# Designing a minibinder against an AtuA-like ferredoxin-fold domain

How can a pair of helices cover a surface that mixes greasy side chains, charged groups and exposed backbone? Nonpolar groups need close neighbors, while polar groups need partners to replace the water they lose. Here the surface belongs to an AtuA-like ferredoxin-fold domain-containing protein from Pseudomonadota, and the binder has 72 residues.

Target sequence: MNPAIPAVQLHTLAHARTGDKGNRSCISLIALEPRHWPRLVAQVTEERVAALFATRRPSAVRRYLLPNLHAMNFVLDDVLDGGVNDSLNLDTHGKCLSSLLLTLPIRID

Starting binder: NEAVERLVELAIEYFRSYWGELGDVAEALIELLRYWVRRHRGEDDEELLRELKAVIQEMIEVLEKVKEDANQ

Folding the sequences together gives this model.
Amino acid sequence: MNPAIPAVQLHTLAHARTGDKGNRSCISLIALEPRHWPRLVAQVTEERVAALFATRRPSAVRRYLLPNLHAMNFVLDDVLDGGVNDSLNLDTHGKCLSSLLLTLPIRID
Amino acid sequence: NEAVERLVELAIEYFRSYWGELGDVAEALIELLRYWVRRHRGEDDEELLRELKAVIQEMIEVLEKVKEDANQ
Repeated sequence: MNPAIPAVQLHTLAHARTGDKGNRSCISLIALEPRHWPRLVAQVTEERVAALFATRRPSAVRRYLLPNLHAMNFVLDDVLDGGVNDSLNLDTHGKCLSSLLLTLPIRID
Repeated sequence: NEAVERLVELAIEYFRSYWGELGDVAEALIELLRYWVRRHRGEDDEELLRELKAVIQEMIEVLEKVKEDANQ
């Protein structure tokens, strides 16, 4: 890792939301400005997102691009939901996923 | 304006009715569509309608691809 490269958290460049229905989790990410889009495509990769969500143990993470919107969807299969679906954690499930994604470091060099 | 809002409502109904089995994906695209429309308020109506149709088509293509990937 090169500590001289400046980075920001993803939330400074993009907005994210999670869909709240069904068994397949989805996070939508949209660039706040069109000029951020190429950087997001290059750096918010399936591999980095899979690593970020590894503790949720998804069986698959797939990225789907929507270039006309400067947006992308991440679909996470089999997200570990033992504590999320039933009790005190259910009402934060959607916010937790998108909030976590938005912490991803993005290099701005 | 009214034509843009009507098309948005029809698209949302379509995503929920026809693509409801994809659950979170359909709802995520609906929320993304709502966000996109809010961000583009005040633009020229004819251009916005053209862009909106392209956005909706792109979202349908994503839904089709997600369904295909889930069936492999």

The binder's second and third helices lie against the target's strands and a short helical stretch. All structures and effects on binding are computed from predicted interfaces, not measured. Each candidate makes two edits to the template, the best design so far, so an outcome belongs to the pair. Edited positions are always the binder's.

## Candidate 1

Changing D to S at position 24 and Q to Y at position 72 is expected to reduce affinity. Binder D24 hydrogen-bonds to the backbone of target K21 and G22. Serine trades these bonds for one to the backbone of target R24, apparently a poor exchange. Position 72 has no lasting contact in either form.

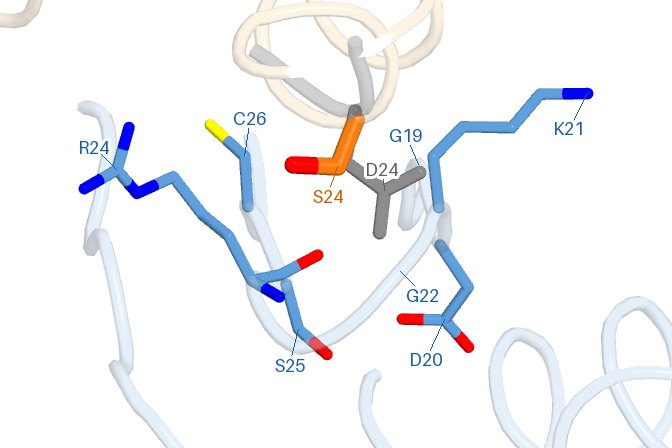
D to S at position 24 near target K21, G22 and R24, with the old side chain gray, the new one orange and target residues blue. The close-ups each come from a single predicted structure, whose polar contacts are dashed; the text goes by what most predictions agree on, which may be fewer bonds.

## Candidate 2

W to Y at position 36, with K to Y at position 65, is predicted to diminish binding sharply. The tyrosines keep the old partners, target L69 and Y64 respectively. The smaller ring at 36 may cover the leucine less well, and binder D24 loses two backbone bonds, but the contacts do not clearly explain so large a drop.

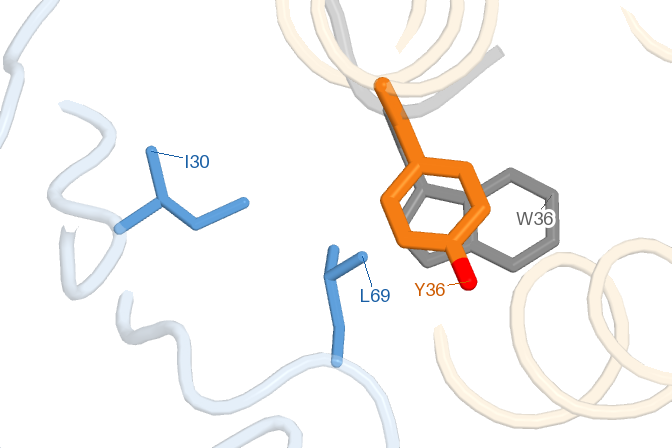
W to Y at position 36, beside target I30 and L69.

## Candidate 3

The calculation strongly disfavors L to S at position 32 together with M to W at position 59. Of target S28, I30 and A71, serine keeps only I30. Tryptophan gives up methionine's contact with target L69 and merely grazes L66. Thinning this nonpolar patch from both helices is a plausible cause.

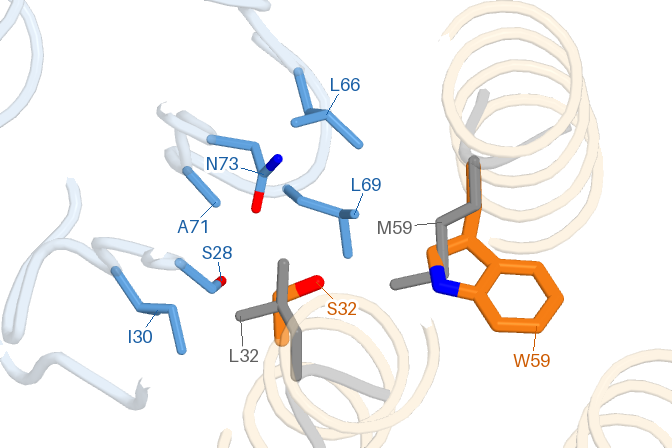
L to S at position 32 and M to W at position 59, among target S28, I30, L66, L69 and A71.

## Candidate 4

L to M at position 29 and V to K at position 66 are expected to reduce affinity greatly. Methionine makes fuller contact with target L66, and lysine keeps target Y64 while adding a hydrogen bond to N73. These gains may be outweighed by placing a positive charge on an arginine-rich face, and binder D24 and A28 also lose contacts.

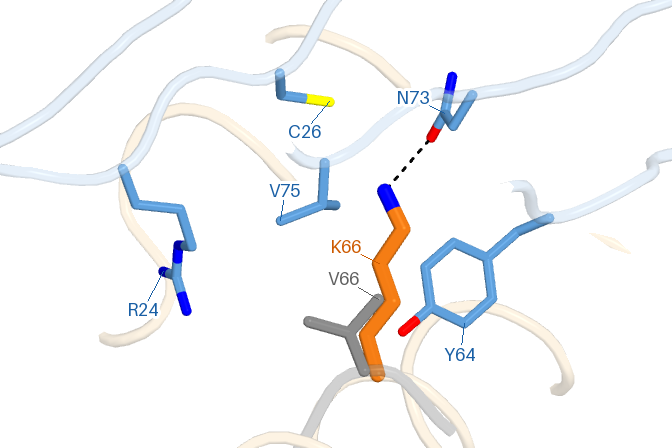
V to K at position 66, near target R24, Y64 and N73.

## Candidate 5

A to N at position 28, paired with A to L at position 70, is predicted to boost binding. Alanine at 28 only rests against target C26, whereas the new amide hydrogen-bonds to target R17 and the backbone of C26. Leucine at 70 lies along target R24, which alanine hardly reaches. Both small residues seem to leave useful space unfilled. This candidate becomes the template.

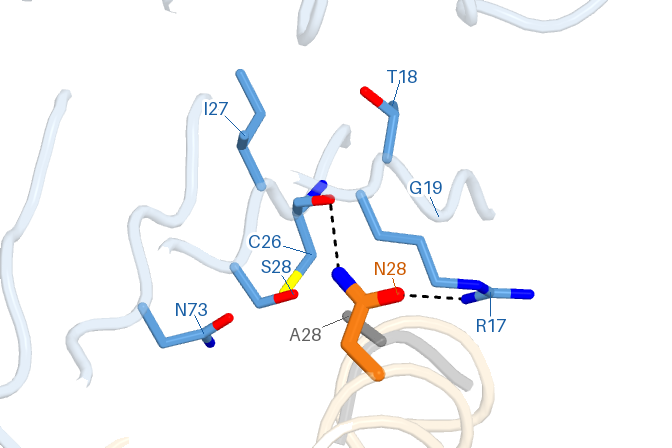
A to N at position 28, with target R17, C26 and S28.

## Candidate 6

G to S at position 23 and K to Q at position 65 are favored by the calculation. Serine turns a glancing contact with target K21 into a hydrogen bond and may steady the helix. Glutamine stays against target Y64 while removing a positive charge, which could suit this basic surface. Both edits are carried into the new template.

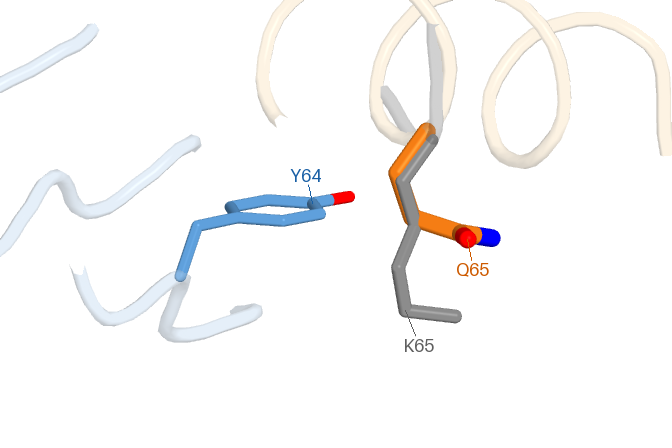
K to Q at position 65, beside target Y64.

## Candidate 7

With L to H at position 32 and V to F at position 62, affinity is expected to fall. Histidine hydrogen-bonds to target S28 but leaves L69 and A71, while phenylalanine adds target N73 to valine's partners, Y64 and L66. The larger rings may nudge the helices, since binder S23 loses its bond to target K21.

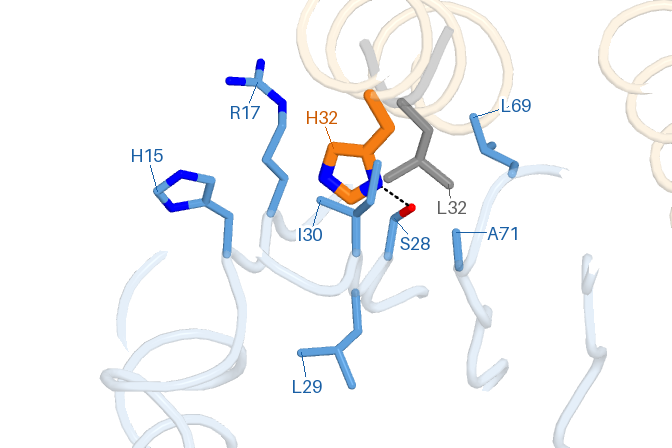
L to H at position 32, among target S28, I30, L69 and A71.

## Candidate 8

L to F at position 29 plus V to E at position 66 leaves predicted binding about level, so the template stands. Phenylalanine keeps target L66 and reaches N73. Glutamate exchanges contact with target V75 for a hydrogen bond to N73. Lysine bonds there too in candidate 4, so charge may separate the outcomes, although the templates and accompanying edits differ.

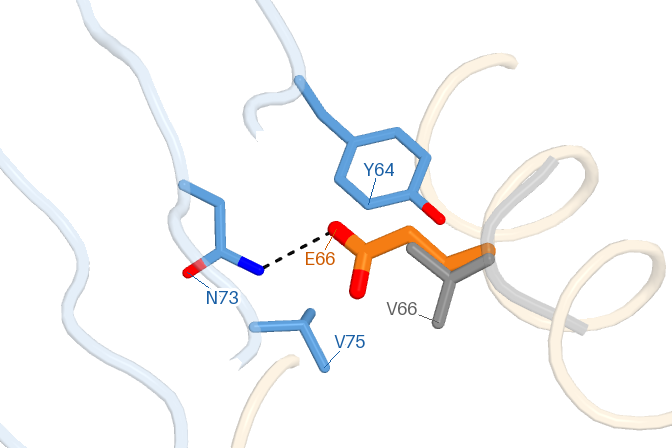
V to E at position 66, with target Y64, N73 and V75.

## Candidate 9

D to E at position 24 and E to W at position 58 are strongly disfavored by the calculation. The longer acid retains the salt bridge to target R24 but leaves C26. Tryptophan still touches target L66, P67 and N68, yet forfeits glutamate's hydrogen bonds to N68 and the backbone of N68 and L69. A bulky ring covering unpaired polar groups may be costly.

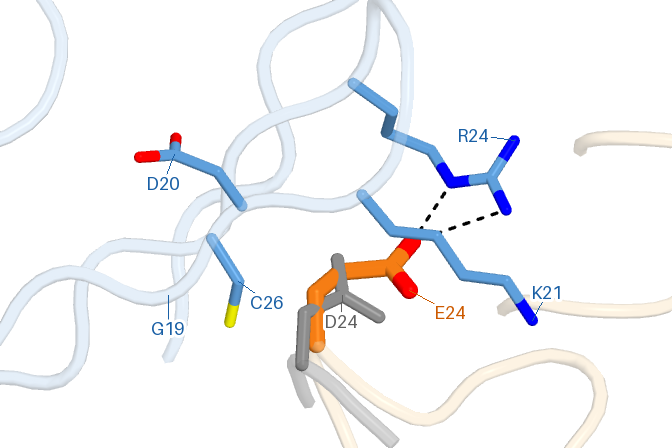
D to E at position 24, near target K21, R24 and C26.

## Candidate 10

The calculation is essentially indifferent to L to A at position 32 with R to Y at position 39. Alanine keeps target I30 and L69 but not S28 or A71. Tyrosine drops a bond to the backbone of target L32 and gains contact with P34. A new salt bridge between binder E31 and target R17 may offset the losses.

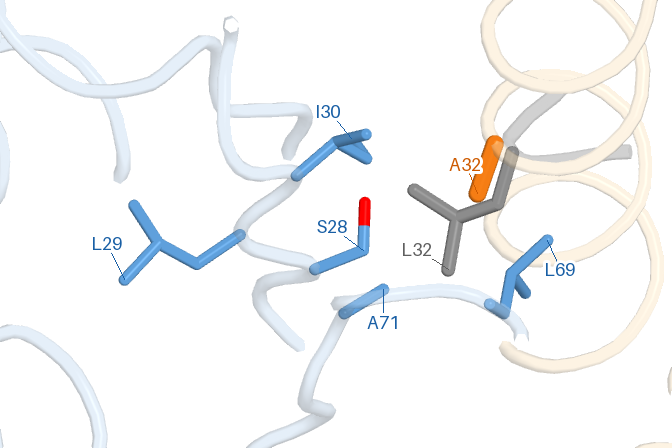
L to A at position 32, facing target S28, I30, L69 and A71.

## Candidate 11

L to Q at position 32, combined with V to S at position 62, is predicted to diminish binding greatly. Glutamine loses target S28 and A71, and serine leaves target Y64 for a bond to N73. The binder shifts, shedding bonds to target K21 and R24. Making two central nonpolar residues polar probably unsettles its seating.

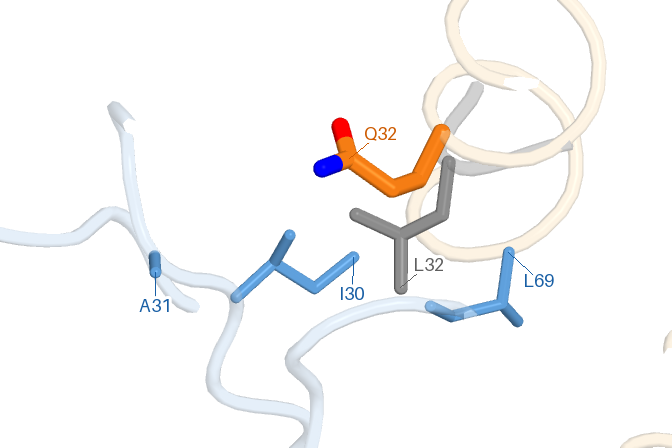
L to Q at position 32 near target I30, A31 and L69, with the old binder laid onto the new pose.

## Candidate 12

E to L at position 31 and A to F at position 54 are expected to reduce affinity severely. The prediction no longer places the binder reliably, so new contacts are unknown. In the template, binder E31 lies against target R17 and binder A54 just brushes target N68. Losing the acid or crowding the asparagine could be responsible.

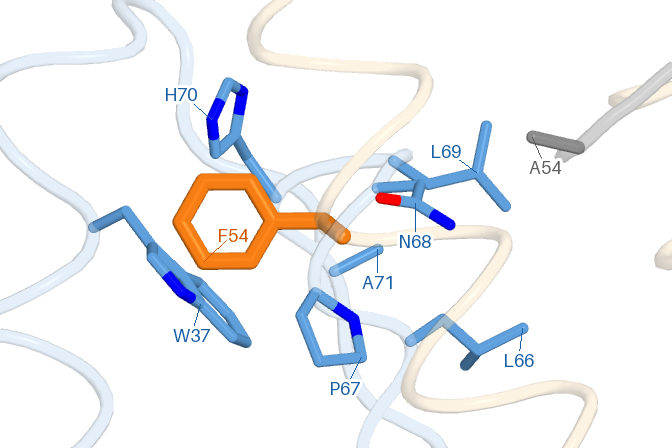
A to F at position 54 near target P67, N68 and L69, with the variant laid onto the template's pose.

## Candidate 13

Little change in affinity is expected from E to D at position 21 and Y to V at position 35. Position 21 bonds to target R24 through backbone, an interaction the shorter acid preserves. Valine still meets target I30, suggesting that the aromatic ring is dispensable.

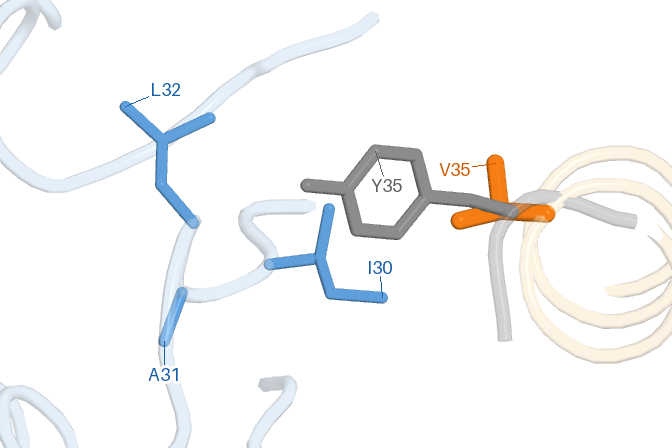
Y to V at position 35, beside target I30, A31 and L32.

## Candidate 14

The calculation disfavors L to Q at position 22 alongside L to K at position 70. Glutamine gains a hydrogen bond to target R24, which leucine at 22 only skims. At 70, however, nonpolar contact with that arginine gives way to a nearby positive charge, and repulsion is a likely penalty.

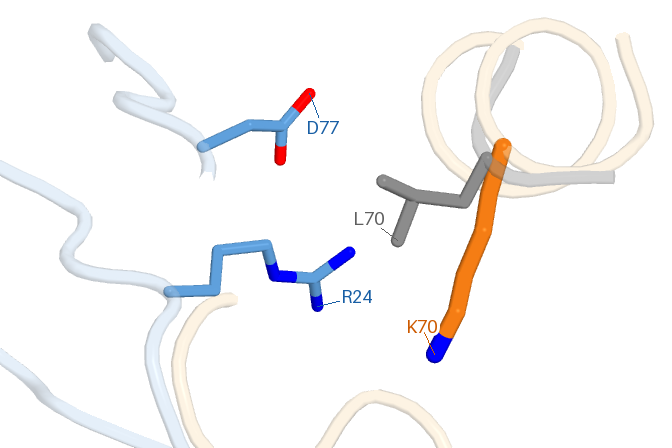
L to K at position 70, near target R24 and D77.

## Candidate 15

L to I at position 32 and E to S at position 58 are roughly neutral in the calculation. Isoleucine preserves all of leucine's partners. Serine keeps a hydrogen bond to target N68 while giving up the backbone bonds, so glutamate's full network appears unnecessary. The loss in candidate 9 may instead reflect tryptophan's bulk, the missing N68 bond or the other edit.

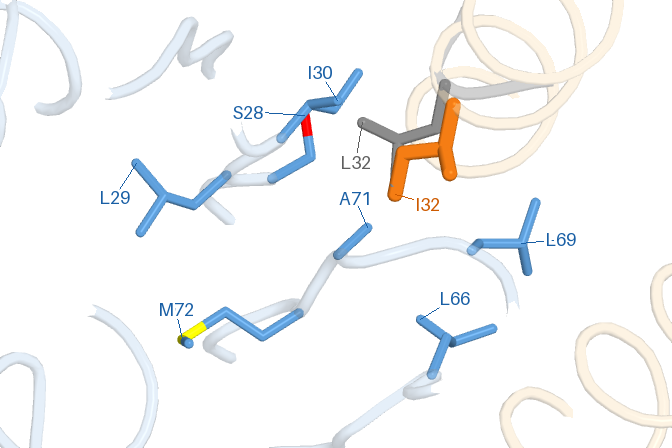
L to I at position 32, among target S28, I30, L69 and A71.

## Candidate 16

Predicted binding holds about steady with L to W at position 32 and L to I at position 70. Tryptophan leaves target A71 and spreads toward H15, A16 and R17, while binder N28 loses its bond to the R17 backbone. Isoleucine maintains contact with target R24. Wider coverage brings no evident net gain.

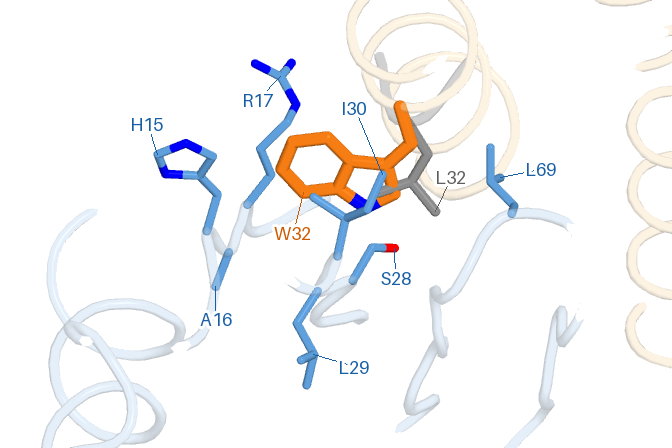
W replacing L at position 32, with target H15, R17, I30 and L69.

## Candidate 17

E to Q at position 58 and D to E at position 69 are predicted to diminish binding. Glutamine keeps the bonds to target N68 but loses the one to the L69 backbone. Glutamate at 69 retains the bond to target Y64 and adds a salt bridge with R62. Since serine at 58 is tolerated without that backbone bond, the contacts offer no clear explanation.

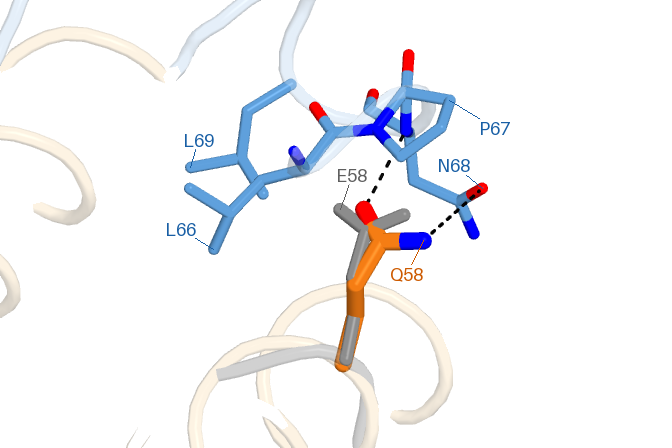
E to Q at position 58, beside target L66, P67, N68 and L69.

## Candidate 18

V to F at position 55, with L to Y at position 70, is expected to reduce affinity. Phenylalanine keeps target L69 but loses N68. Tyrosine extends beyond target R24 to V75 and hydrogen-bonds to D77. The added bulk may disturb the fit elsewhere, as binder N28 loses a bond to target R17 and binder M59 leaves target L69.

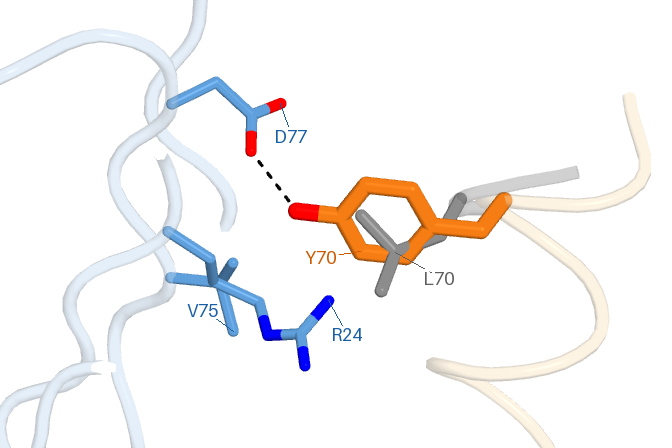
L to Y at position 70, with target R24, V75 and D77.

## The resulting design

Candidate 6 is the best overall, carrying S23, N28, Q65 and L70. Its interface is confidently predicted, and the calculation favors it strongly over the start.

Final binder: NEAVERLVELAIEYFRSYWGELSDVAENLIELLRYWVRRHRGEDDEELLRELKAVIQEMIEVLEQVKEDLNQ

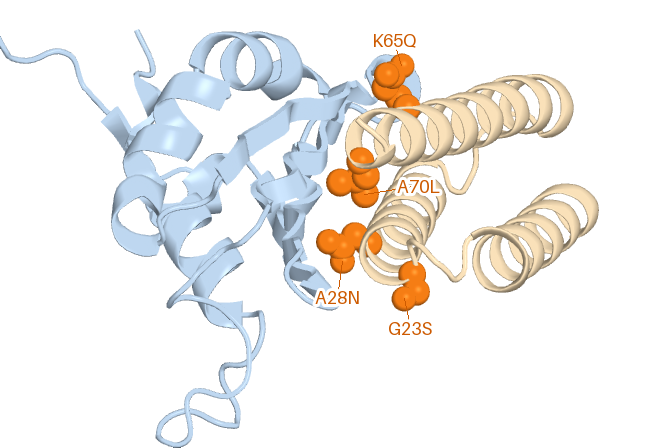
The final complex, with the target pale blue, the binder pale orange and side chains that differ from the start as orange spheres.

## What this target wants

The predictions favor a nonpolar center bordered by hydrogen bonds, though paired edits leave individual contributions uncertain. Binder L32, W36, V55, M59 and V62 cover target I30, Y64, L66 and L69. Position 32 accepts nonpolar side chains from alanine to tryptophan, while every candidate with a polar residue there is disfavored.

Around this center, the favored design has serine at 23 for target K21, aspartate at 24 for target R24 and asparagine at 28 for target R17. It keeps glutamate at 31, and places glutamine at 65 and aspartate at 69 against target Y64. Position 58 suits glutamate or serine bonding to target N68, and position 70 suits leucine or isoleucine along target R24.

The calculations argue against lysine at 66 or 70, and against large aromatic rings at 54, 55, 58 and 59, around the target's short helical stretch. An added hydrogen bond or salt bridge is not enough by itself to improve predicted binding.